# Shaping a nanobody against PA0329

The nanobody covers a patch of strands and loops on the bacterial UPF0339 protein PA0329, a surface that mixes charged, polar and nonpolar side chains.

Target sequence: MAAKFHLKKAKDGQFHFNLHAANGEIILTSELYKAKDSALGGIESVRKNSQRDGAFEVKPANNGKFHFVLKATNGQVVGQSQLYASQANAEAGVQSVKRATPEAGLSDES

Starting nanobody: DVQLQESGGGLVQAGGSLRLSCAASGSIDFDTPRGWWRQAPGKEREFVARIGLGGRIELADSVKGRFTISIDSAENTLALQMNRLKPEDTAVYYCFALFQDEYWGQGTQVTVSS

The two are predicted to dock like this:
């Protein structure tokens, strides 16, 4: 099973995408976009920025857990991870995103 | 799983203020996109305000300068401060959040009398 971006239309008419690892796990969730083309641009931004050193920030989250965000070069957050029990698990999640994005296809479910 | 619960609605005279709150539970935190939509009788649900990824704030033109949106990350609570309310602001206000999927609260009624 290959990694994949799943582009979805929310009930409010906006668009977002999830990145699924090869095992099906959702490892990154996008921003909300008003237009589909903007969401498609967001997917390409995730592909590019996930390969850049320093683009990820692992942060404490609620309830003693951790997550990470992926930033574009202008500092905009283009994706956030699921919650992890530890910083080490979140760092492993970063590596999973880096492995997934170069070859992840698109499932347009919008 | 994410659960959202709105509070703070009610009846207020035109020109008055209300503060709505939305408590969130489950697998979300302060970076999750969250916001408010509203629906007046006979109308489609319309966007009011959002805090997106990275904390970017967006407000509908009709509420700019009157409404303020914020998150208390320690309590995982979204707030909407509504000032200088008008009868046109009368609606059911819905909290939403996006985390892998979209989640909506049950809504809280705001009624602005003239």
């Amino acid at each position: 099973m290959a990694a994949k971006f799943h582009l979805k239309k929310a009930k409010d008419g906006q668009f977002h995408f999830n990145l699924h690892a090869a095992n099906g796990e959702i490892i990154l969730t996008s921003e909300l976009y008003k237009a589909k083309d903007s969401a498609l641009g967001g997917i390409e931004s995730v592909r590019k920025n996930s390969q850049r050193d320093g683009a990820f920030e692992v942060k404490p989250a609620n309830n003693g857990k951790f997550h990470f965000v992926l930033k574009a070069t202008n500092g905009q957050v283009v994706g956030q991870s699921q919650l992890y029990a530890s910083q080490a698990n979140a760092e492993a999640g970063v590596q999973s995103v880096k492995r997934a994005t170069p070859e992840a296809g698109l499932s347009d479910e919008s | 799983d994410v659960q959202l619960q709105e509070s703070g609605g009610g009846l207020v005279q035109a020109g008055g203020s209300l503060r709505l709150s939305c408590a969130a539970s489950g697998s979300i935190d302060f970076d999750t996109p969250r916001g408010w939509w509203r629906q007046a009788p006979g109308k489609e649900r319309e966007f009011v305000a959002r805090i997106g990824l990275g904390g970017r704030i967006e407000l509908a033109d009709s509420v700019k300068g009157r409404f303020t949106i914020s998150i208390d990350s320690a309590e995982n609570t979204l707030a909407l401060q509504m000032n200088r309310l008008k009868p046109e602001d009368t609606a059911v206000y819905y909290c939403f959040a996006l985390f892998q999927d979209e989640y909506w609260g049950q809504g809280t009624q705001v009624t602005v009398s003239s």

All structures and binding outcomes here are computational estimates, and none has been measured. Numbering is sequential along each chain, with no antibody scheme. Mutations are always in the nanobody, and each design is compared with its parent, the best design so far.

## 1. F99T

CDR3's F99 only grazes target Q80 through L83, so can threonine replace it? Computed binding goes down. T99 merely brushes target T29, which suggests that even a loosely placed ring contributes.

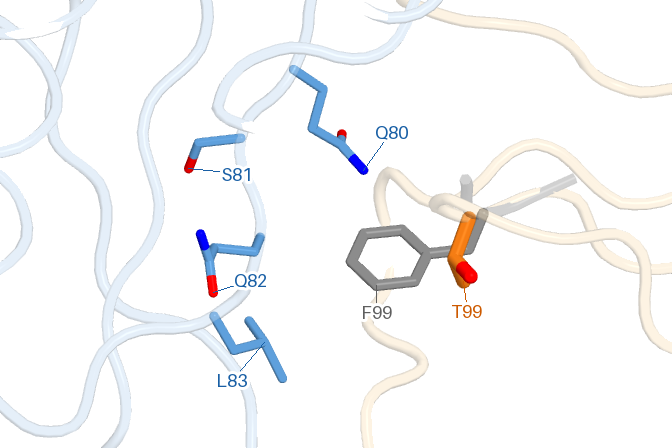
F99T beside target Q80 to L83, with the old side chain gray, the new one orange and the target blue. Throughout, dashed lines are the polar contacts of just the one model drawn; a bond that most other predictions lack is treated as absent in the text.

## 2. D31N and Q100R

CDR1's D31 forms a salt bridge with target K59 and hydrogen-bonds to H67, while CDR3's Q100 touches target N18 and I26. What do D31N and Q100R do together? They lower computed binding. R100 keeps its contacts, but neutral N31 loses the bridge and the H67 bond, making it the likelier cause.

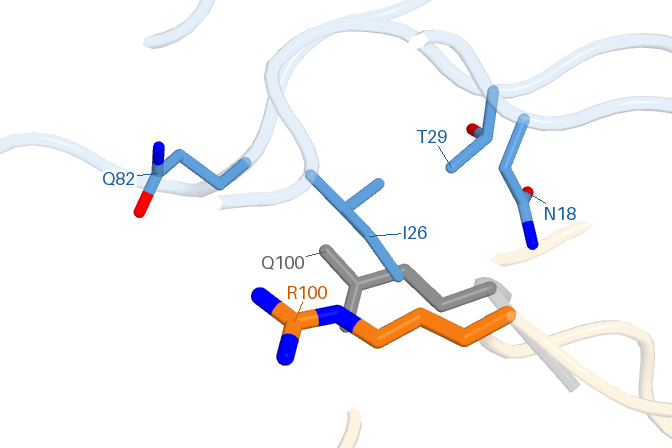
Q100R with target N18, I26, T29 and Q82.

## 3. E58D and Q100N

What if we shorten both CDR2's E58, which pairs with target K34, and Q100, beside target N18 and I26? Computed binding falls. Both new residues retain the old interactions, so the contacts leave this unexplained.

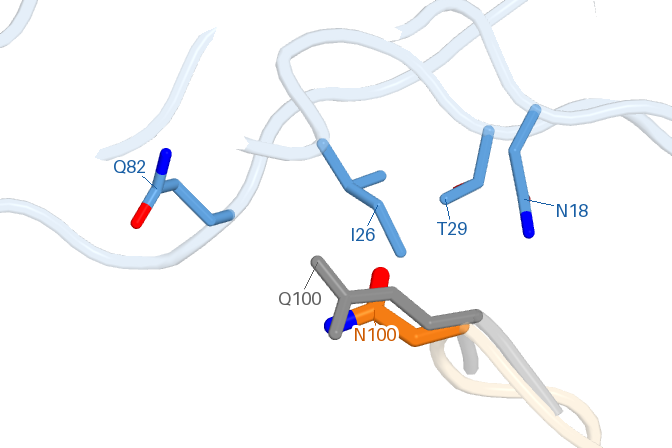
Q100N with target N18, I26, T29 and Q82.

## 4. F30E and F99Y

CDR1's F30 skims target N62, and F99 skims target Q80 through L83. How does F30E with F99Y fare? Computed binding goes up, and this becomes the parent. E30 has no lasting contact, while Y99 rests against target Q82 and hydrogen-bonds to the L83 backbone. The added hydroxyl may help, though neither mutation is tested alone.

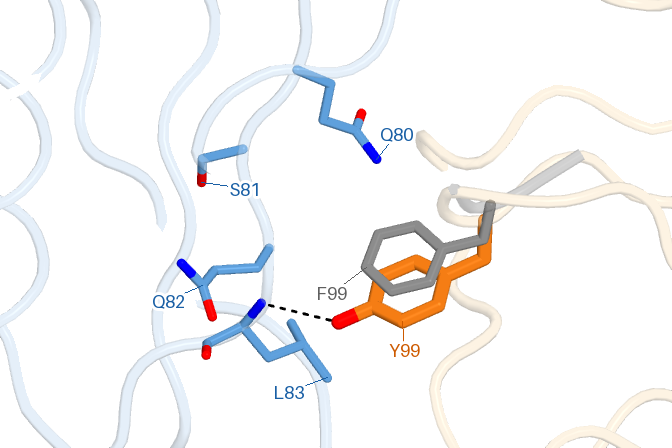
F99Y with target Q80 to L83.

## 5. L98T

CDR3's L98 nestles against target H16, T29 and L32. Will threonine serve? Computed binding drops sharply. T98 hardly reaches H16 and L32, probably being too short and polar to fill the space.

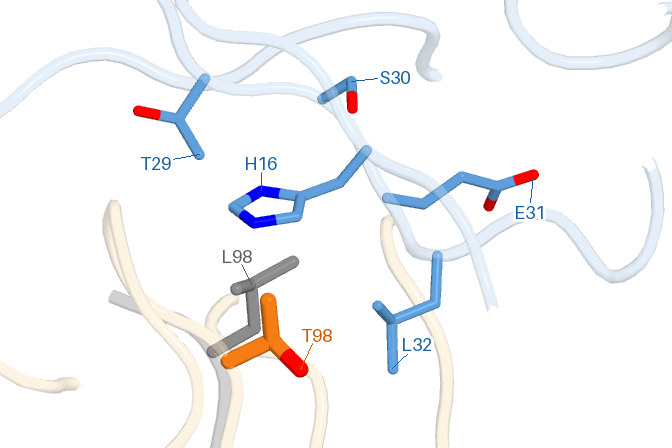
L98T with target H16 and T29 to L32.

## 6. L53F and F96H

CDR2's L53 lies against target S30, E31, V77, G79 and Q80, and CDR3's F96 against target L32. What follows from L53F with F96H? Computed binding rises, and both mutations carry forward. F53 adds target V78 and keeps a backbone hydrogen bond to E31, while H96 nearly lets go of L32. The broader ring may fit better, but either mutation could contribute.

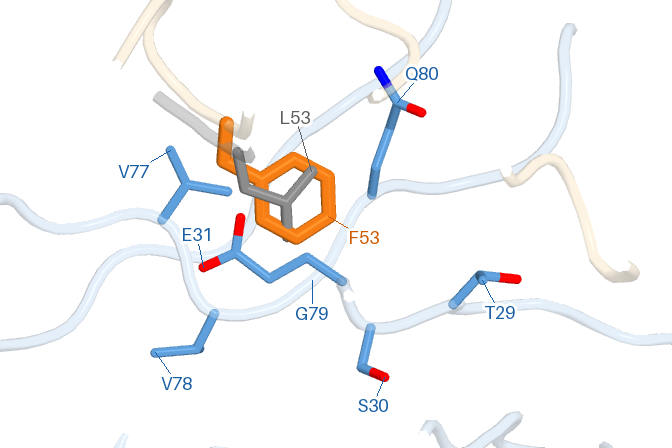
L53F with target T29 to E31 and V77 to Q80.

## 7. F53W and R56T

F53 spans target S30, E31 and V77 through Q80, and CDR2's R56 forms a salt bridge with E31. What about F53W with R56T? Computed binding goes down steeply. W53 touches the same residues but loses the backbone bond, and T56 loses the bridge. Weaker anchoring to target E31 is a plausible cause.

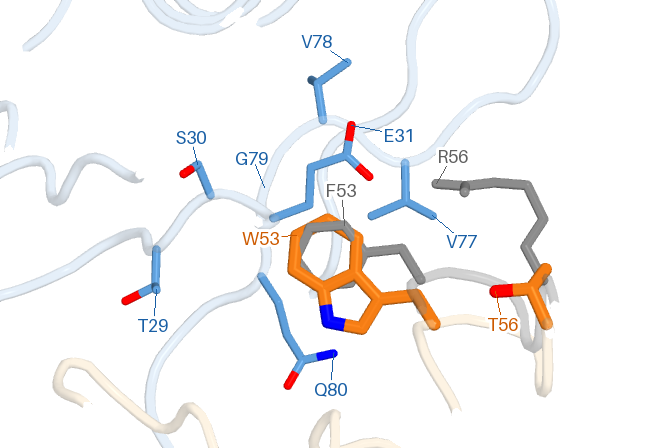
F53W and R56T with target T29 to E31 and V77 to Q80.

## 8. L98R

L98 now sits against target H16, E31 and L32. How does arginine compare? Computed binding declines. R98 hydrogen-bonds to target H16, N18 and the backbones of F17 and S30, but gives up E31 and L32. Those bonds apparently cannot repay the lost packing and the cost of taking a charge out of water.

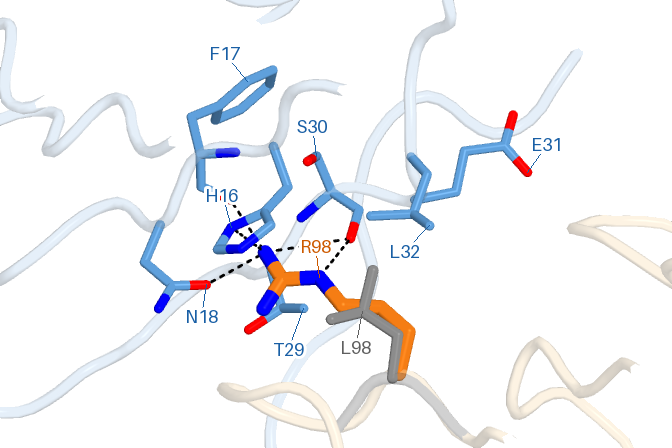
L98R with target H16 to N18 and T29 to L32.

## 9. S27T and G54D

CDR1's S27 brushes target L83, and CDR2's G54 brushes target V77. What comes of S27T with G54D? Computed binding stays about level, so the parent stands. T27 leans on L83 and D54 hydrogen-bonds to the V77 backbone, yet these added contacts bring no clear predicted benefit.

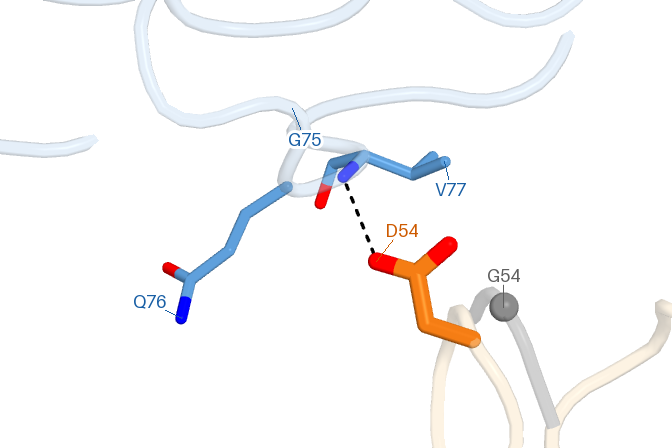
G54D with target G75, Q76 and V77.

## 10. D31S and Y99F

D31 engages target K59, H67 and Q80, and Y99 engages target Q82 and L83. Where do D31S and Y99F take us? Computed binding falls a long way. S31 loses the salt bridge and hydrogen bonds, while F99 keeps Q82 but loses the L83 bond. Both losses may count.

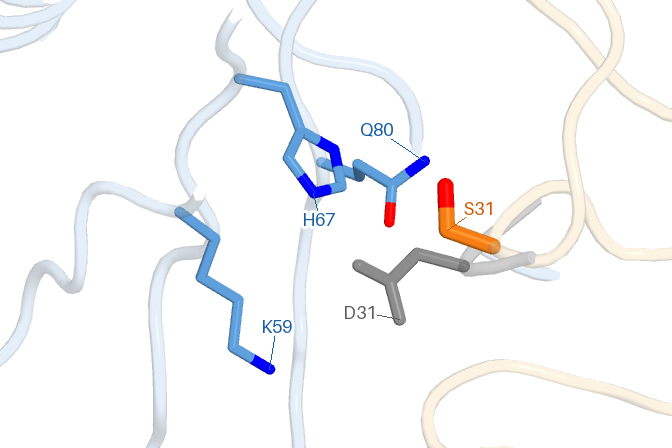
D31S with target K59, H67 and Q80.

## 11. L98D

Can aspartate take L98's place against target H16, E31 and L32? Computed binding plunges, and the prediction yields no reliable pose. There are no contacts to interpret, but a short acid near target E31 seems a poor substitute for nonpolar bulk.

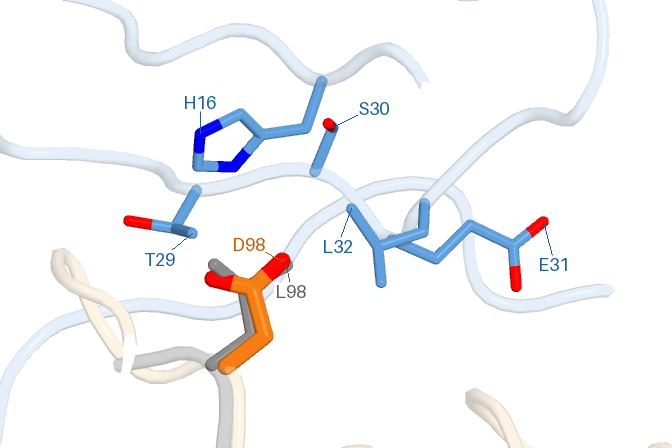
L98D with target H16 and T29 to L32.

## 12. S27G and I28V

In CDR1, S27 grazes target L83, and I28 makes a backbone hydrogen bond to target N62. Do S27G and I28V matter? Computed binding is essentially unchanged, and the parent stays. Both contacts survive, consistent with neither depending much on the side chain.

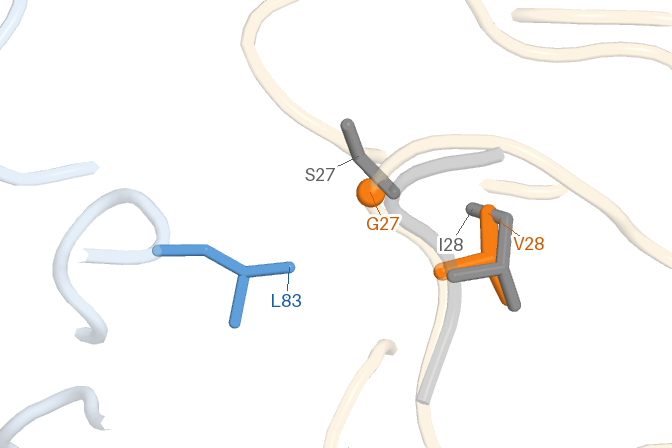
I28V and S27G with target L83.

## 13. D29P

CDR1's D29 rests on target N62. What does proline do here? Computed binding goes up, giving a new parent. P29 settles against target H67, Q80 and L83. Around it, the nanobody's S27 gains a hydrogen bond to target N63, and its D31 and T32 bond to target Q80, although D31 leaves H67. Proline may both supply a nonpolar surface and hold the loop in a useful shape.

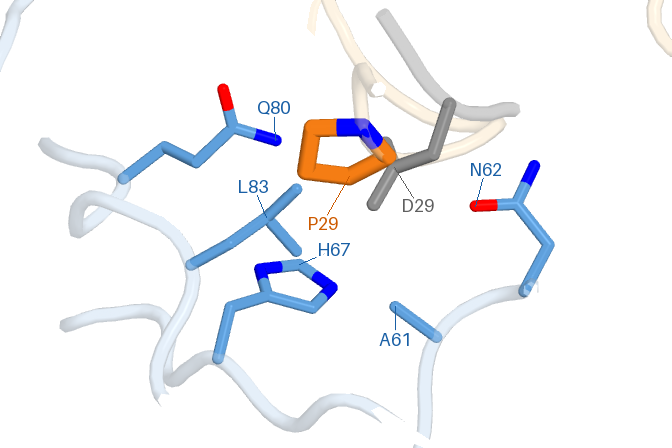
D29P with target A61, N62, H67, Q80 and L83.

## 14. F53Y

F53 covers target S30, E31 and V77 through Q80. What does adding a hydroxyl do? It brings computed binding down. Y53 hydrogen-bonds to the backbones of target T29 and S30, but loses V78, G79 and the E31 backbone bond. The hydroxyl probably pulls the ring out of its seat.

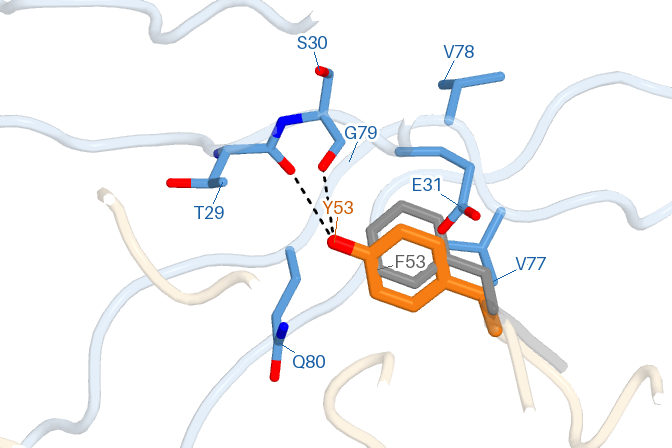
F53Y with target T29 to E31 and V77 to Q80.

## 15. T32Q

CDR1's T32 hydrogen-bonds to target Q80. Can glutamine do that job? Computed binding drops heavily. Q32 still makes the bond, but the nanobody's S27 loses target N63 and its F53 loses target V78. The longer side chain may disturb how the loops sit.

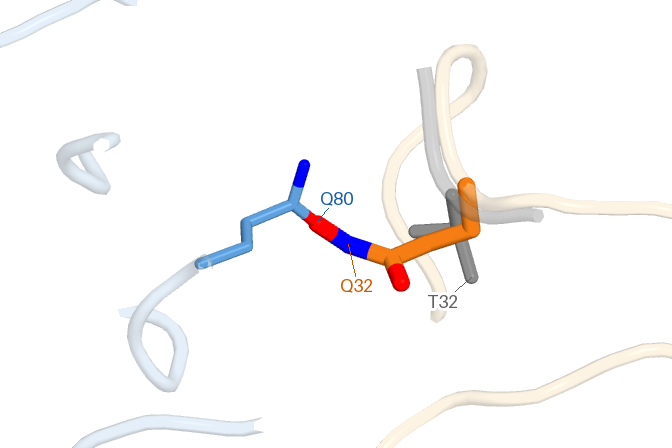
T32Q with target Q80.

## 16. H96F

H96 scarcely touches target L32, so what happens when phenylalanine returns? Computed binding decreases. F96 regains its packing against L32, while the nanobody's D31 loses its bond to target Q80. Histidine is favored in this parent, for reasons the local contacts do not reveal.

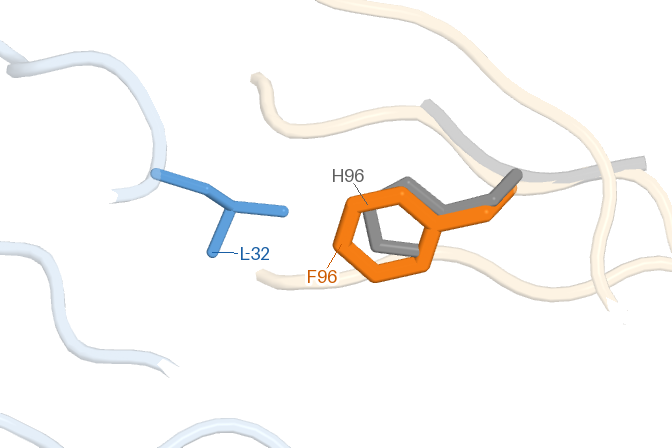
H96F with target L32.

## 17. S27N and Y99S

S27 hydrogen-bonds to target N63, and Y99 contacts target Q82 and L83. How does S27N with Y99S perform? Computed binding goes down. N27 keeps its bond, whereas S99 abandons both partners. Losing the ring is the likelier cause, echoing F99T.

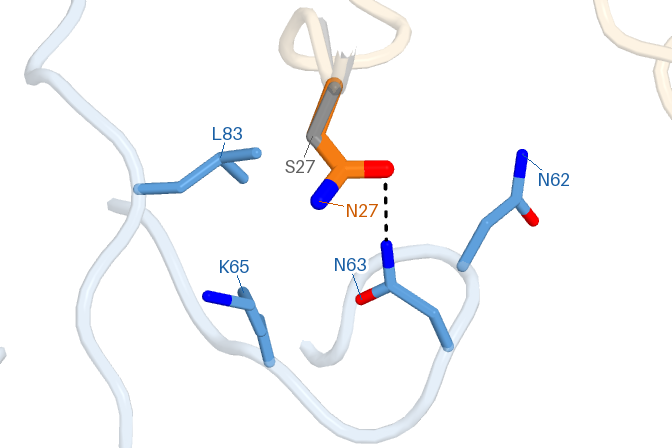
S27N with target N62, N63, K65 and L83.

## What this target wants

Design 13 is the best overall, carrying D29P, F30E, L53F, F96H and F99Y. Its computed binding is far above the starting design's, and its interface is predicted with confidence.

Final nanobody: DVQLQESGGGLVQAGGSLRLSCAASGSIPEDTPRGWWRQAPGKEREFVARIGFGGRIELADSVKGRFTISIDSAENTLALQMNRLKPEDTAVYYCHALYQDEYWGQGTQVTVSS

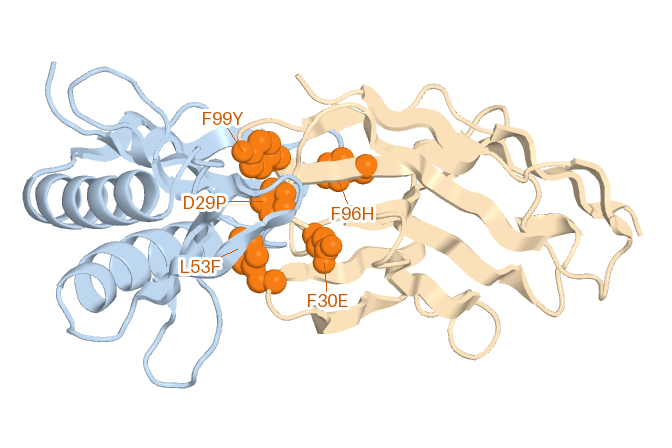
The final complex, with the target pale blue, the nanobody pale orange and the mutated side chains as orange spheres.

The predictions favor nonpolar packing at three nanobody positions: leucine at 98 against target H16 and L32, phenylalanine at 53 across target S30, E31 and V77 through Q80, and proline at 29 against target H67, Q80 and L83. They also favor tyrosine at 99, reaching target Q82 and L83, and histidine over phenylalanine at 96.

Among the polar contacts, the favored design keeps a compact threonine at 32 for target Q80, and acids at 31 and 58 facing target K59 and K34, though those acids were only changed in paired mutations.

The predictions argue against small polar or charged residues at 98, tyrosine at 53, glutamine at 32 and removing the ring at 99. On this surface, extra hydrogen bonds tend not to raise computed binding when they come at the cost of snug packing.